How does a binder grip a surface where lysines and arginines crowd around a few acidic groups, some greasy side chains and stretches of exposed backbone? Each polar group it covers gives up water and needs a partner in return. The target here is the protein component of bacterial ribonuclease P, and the binder is a nanobody. All structures and binding outcomes below are computed; none was measured in an assay.

Target sequence: MKKFALEKQQRIKREAEFKKIMEKGKSYADKYLVVYVLEKSSQINPLTSSSKEVTQEGESRLPRMGLSVSRRIGKAVIRNRIKRWMREVFRLHQSRLKDRMEIILIARSSAKELVDYFEMEKRILHLWGKARIVRN

Starting nanobody: QVKLQESGGGLVQPGESLTLSCAVSVRSLSIFLVGWYRQAPGKQREMVASIINNGNTEYLDSVKGRFTVSRDNTKNTVKLQMNSLKPEDTAIYYCNANFVSARGSTEYWGQGTQVTVSS

Residues are numbered sequentially along each chain, not by an antibody numbering scheme. Each variant makes one change to the best design so far and is compared with it.

What does F99R do in the binder's CDR3, where the phenylalanine has no lasting contact with the target? The variant is predicted to bind better and becomes the best design so far. R99 forms a salt bridge with the target's E15, although binder A102 loses its backbone hydrogen bond to that residue. The gain probably comes from giving an idle position the length and charge to reach an acid.

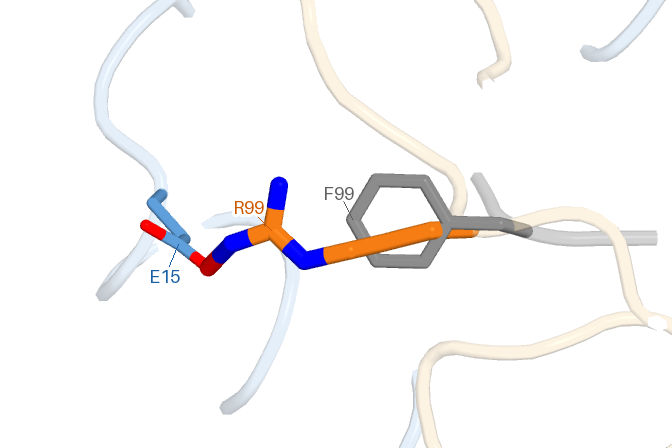
F99R beside target E15, with the old side chain gray, the new one orange and target residues blue. Throughout, dashed lines are the polar contacts of just the one model drawn; the text follows the consensus of the predictions, so the two can differ.

How does I31S fare in CDR1, where the isoleucine rests against the target's K19? Predicted binding is much weaker. Serine only grazes target K19 and M22, and the neighboring binder S30 loses its hydrogen bond to target E23. New hydrogen bonds elsewhere do not compensate, suggesting that this pose relies on nonpolar bulk against the helix.

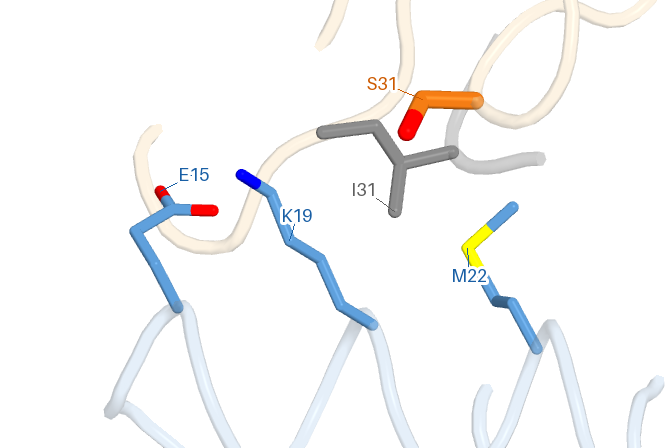
I31S with target E15, K19 and M22.

What follows from R99L, which replaces the arginine paired with the target's E15? Predicted affinity is lower, so arginine stays. Leucine, like the original phenylalanine, finds no stable partner, and binder V100 loses contact with target F18. Both hydrophobic residues trail arginine, which supports the idea that its charge is useful here.

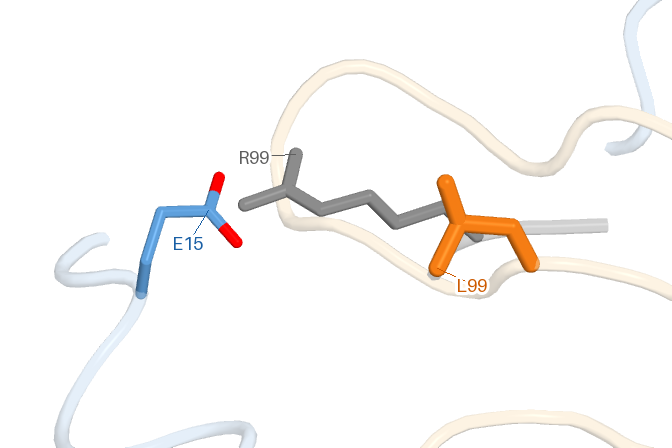
R99L with target E15.

What about E107Y in CDR3, where the glutamate lies against the target's R72 and forms a salt bridge with it? This variant is predicted to bind worse. Tyrosine lies against target S70 and R72 but offers no negative charge, and the bridge from binder R99 to target E15 also disappears. An aromatic ring seems a poor exchange for a long acidic side chain beside this basic loop.

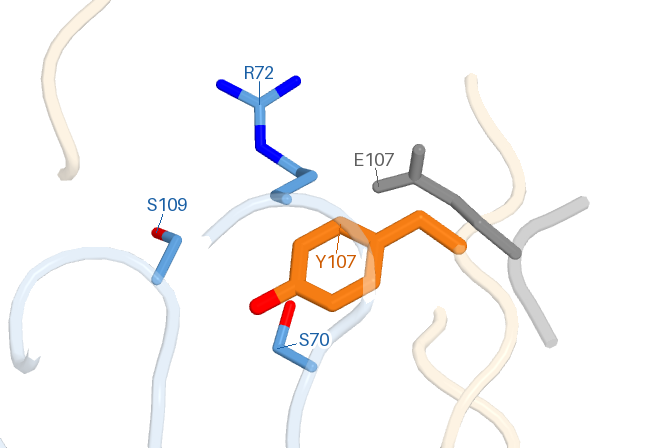
E107Y with target S70, R72 and S109.

How does the design respond to L33R in CDR1, where the leucine touches the target's I106? Predicted binding is stronger, and the change is carried forward. R33 hydrogen-bonds to target S27 and lies across V34 and Y36, plausibly because arginine combines a nonpolar stem with a polar tip. The pose also shifts: binder Y37 gains a hydrogen bond to target R108 and binder I52 meets target K26, while binder S30 and I31 lose their contacts with target E23 and K19. The benefit may belong to this whole rearrangement.

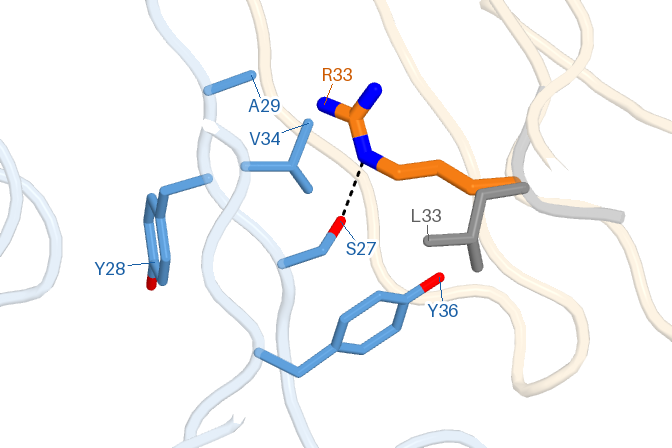
L33R with target S27, Y28, A29, V34 and Y36, the old binder laid onto the new pose.

What happens with N56T in CDR2, where the asparagine touches the target's K26 and hydrogen-bonds to the backbone of its S27? Predicted affinity falls. Threonine keeps the K26 contact but loses the hydrogen bond, and binder I52 slips off K26. The shorter, branched side chain probably cannot place a polar group where the amide meets the strand.

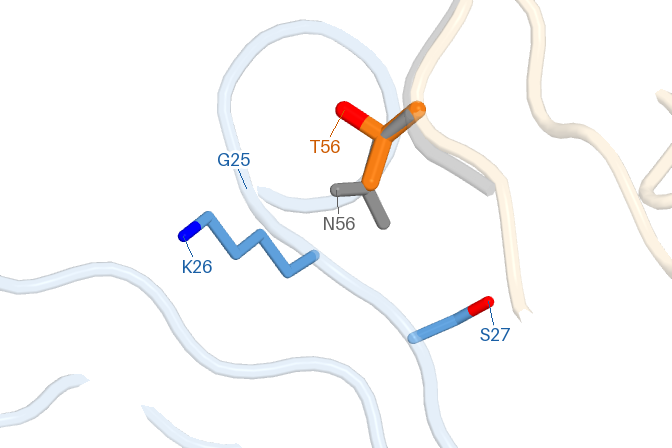
N56T with target G25, K26 and S27.

What is the effect of S105Q in CDR3, where the serine hydrogen-bonds to the target's S68, V69, S70 and R71, largely through backbone atoms? The variant is predicted to bind far worse. Glutamine touches target V69 and S70 and bonds to the backbone of target A107, but the original network is gone. The pose shifts, and binder R33 loses its hold on target S27, V34 and Y36. A longer side chain likely keeps the two backbones from pairing.

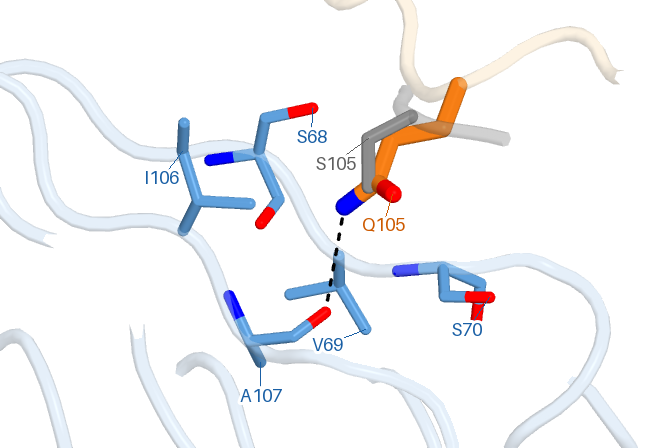
S105Q with target S68, V69, S70, I106 and A107.

Where does E58D lead in CDR2, given that the glutamate touches the target's Y28, hydrogen-bonds to the backbone of A29 and forms a salt bridge with K130? Predicted binding is about the same, and glutamate is retained. Aspartate keeps the Y28 contact and the K130 bridge while dropping the A29 bond, which therefore seems dispensable.

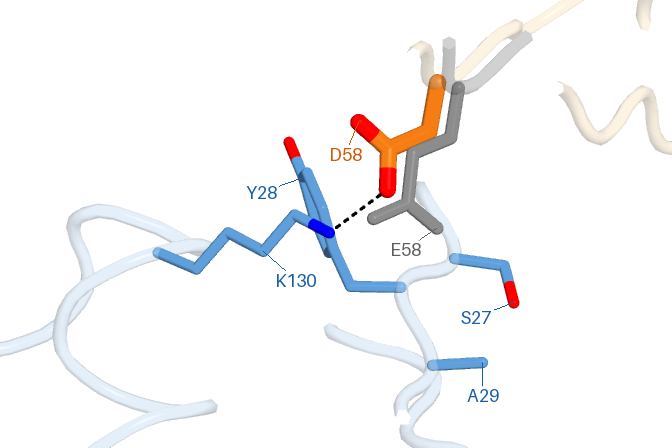
E58D with target S27, Y28, A29 and K130.

How does S105D fare, putting an acid in place of the serine bonded to the target's S68 through R71? Predicted affinity is much lower. Aspartate touches target S70 and keeps a backbone hydrogen bond to R71, but makes no salt bridge. The pose shifts, costing binder R33 and Y37 their hydrogen bonds to target S27 and R108. Even near arginines, a close fit appears to count for more here than negative charge.

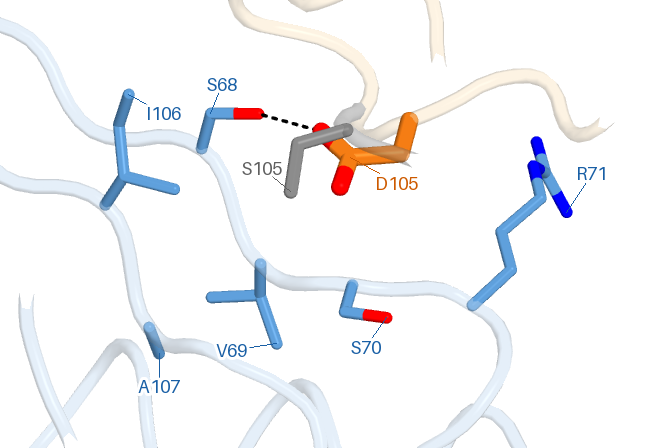
S105D with target S68, V69, S70, R71, I106 and A107.

And S105I, which puts a nonpolar side chain into that same network with the target's S68 through R71? The variant is predicted to bind much worse. Isoleucine touches target I106 but makes none of the serine's hydrogen bonds. Amide, acid and hydrocarbon all disrupt the backbone pairing, so serine's small size, perhaps together with its hydroxyl, is the likely requirement.

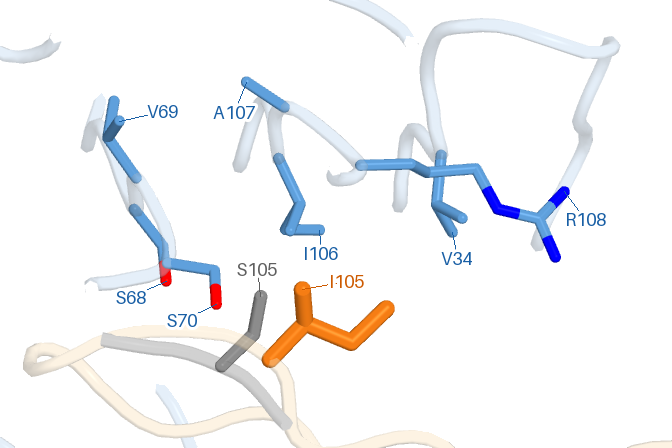
S105I with target V34, S68, V69, S70, I106, A107 and R108.

What comes of V100L in CDR3, where the valine sits against the target's M22 and I106? Predicted binding is far weaker. Leucine keeps both contacts and adds target Y36, while binder N56 moves its hydrogen bond from the backbone of target S27 to that of G25. These contacts do not explain so large a loss, though the hydrophobic patch may suit valine's compact shape.

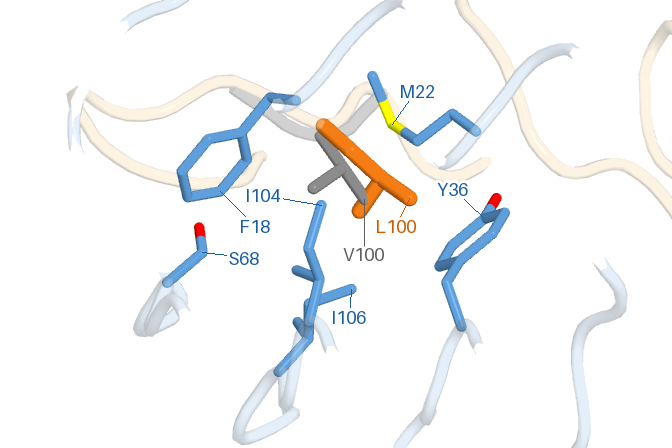
V100L with target F18, M22, Y36, S68, I104 and I106.

What does E107D do, now that the binder's glutamate forms its salt bridge with the target's R108? Predicted affinity drops sharply. Aspartate keeps that bridge, but binder S105 loses a backbone hydrogen bond to target S68, and binder I52 and N54 lose packing against target K26 and E23. The shorter acid may pull the binder out of place to reach its partner. Taken with E107Y, this suggests that both charge and reach matter.

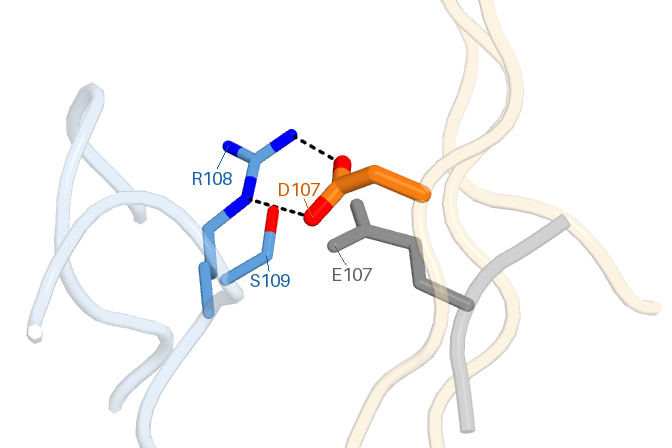
E107D with target R108 and S109.

How does E58V turn out, replacing the glutamate that engages the target's Y28, A29 and K130? This variant is predicted to bind far worse. Valine retains only the Y28 contact, and nearby CDR2 hydrogen bonds rearrange. Since aspartate also gives up the A29 bond at no clear cost, the missing K130 salt bridge is the likeliest cause.

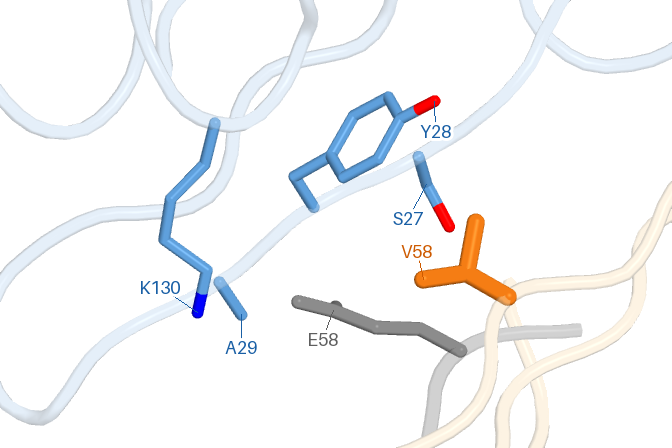
E58V with target S27, Y28, A29 and K130.

What follows from N98D in CDR3, where the asparagine only brushes the target's V34? Predicted affinity is higher, making this the best design so far. D98 forms a salt bridge with target R108. Binder E107 gives up its own bridge to that arginine and gains hydrogen bonds to target S70 and R72. Adding charge with little change in size probably satisfies R108, and may ease the repulsion from binder R33, which now lies close to it.

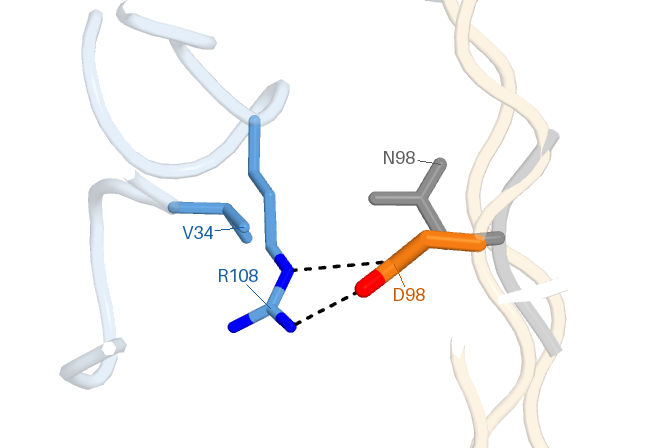
N98D with target V34 and R108.

What about N54Y in CDR2, where the asparagine touches the target's E23 and hydrogen-bonds to the backbone of E23 and G25? Predicted binding is weaker. The nanobody takes a different pose, in which the tyrosine has no persistent target contact. A large ring probably cannot replace a small amide tucked against the end of a helix.

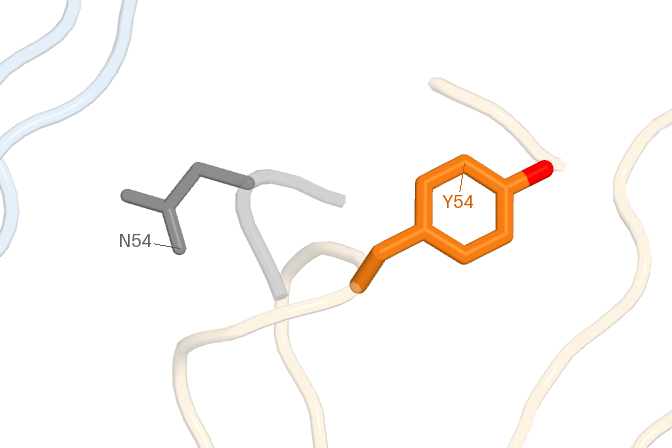
N54Y, the old binder laid onto the new pose, with no target residue near enough to be drawn.

With binder D98 in place, what does E58D do to the glutamate that contacts the target's Y28, A29 and K130? Predicted affinity is essentially unchanged, so glutamate stays. Aspartate again keeps Y28 and K130 and loses the A29 bond, while binder Y37 and M47 pick up contacts with target D30 and A29. This position seems to need an acid but to tolerate either length.

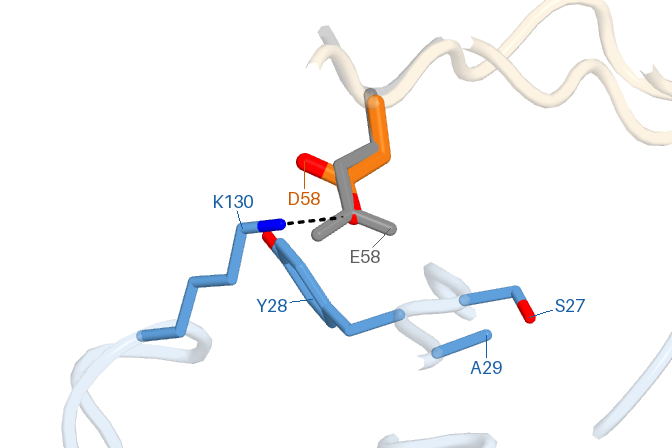
E58D in the design carrying D98, with target S27, Y28, A29 and K130.

What happens with G104D in CDR3, where the glycine's backbone hydrogen-bonds to the target's S68? The variant is predicted to bind worse. Aspartate forms a salt bridge with target K83, but in a different pose and without the S68 bond. Glycine's flexibility and lack of a side chain probably let the loop lie close to the strand.

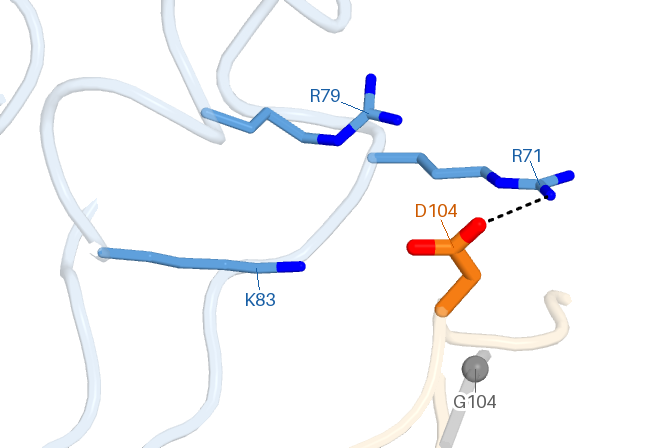
G104D with target R71, R79 and K83, the old binder laid onto the new pose.

The best design overall carries F99R, L33R and N98D. It is predicted to bind far better than the starting nanobody, and its interface is modelled with confidence.

Final nanobody: QVKLQESGGGLVQPGESLTLSCAVSVRSLSIFRVGWYRQAPGKQREMVASIINNGNTEYLDSVKGRFTVSRDNTKNTVKLQMNSLKPEDTAIYYCNADRVSARGSTEYWGQGTQVTVSS

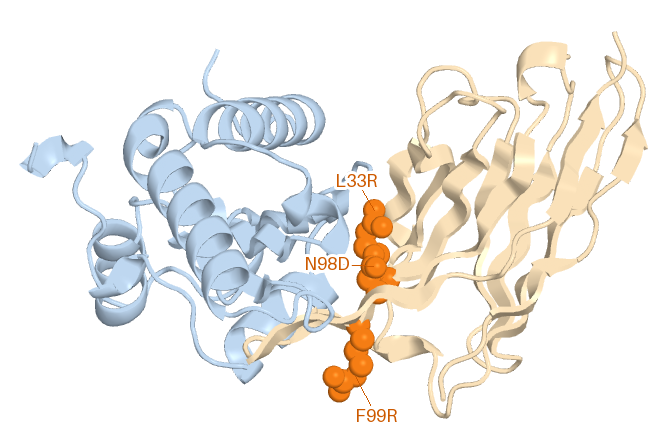
The final complex, target pale blue and binder pale orange, with side chains that differ from the start as orange spheres.

For this target, the predictions favor a CDR3 lying close along the target's S68 through R71, with glycine at binder 104 and serine at 105, and a compact valine at 100 against target F18, M22 and I106. They favor well-placed acids: aspartate at binder 98 for target R108, glutamate at 107 near target R72 and R108, and either acid at 58 for target K130. Asparagines at binder 54 and 56 suit the exposed backbone from target E23 to S27, and arginine at 33 suits target S27, V34 and Y36. Arginine at binder 99 and isoleucine at 31 are favored in the earlier pose, although their contacts with target E15 and K19 do not persist in the final model.

The predictions argue against larger side chains at binder 54, 100, 104 and 105, against removing the charge at 58 or 107, and against shortening the side chain at 56 or 107. A new salt bridge or hydrophobic contact appears to help only when the binder's hydrogen bonds to the target's backbone largely survive it.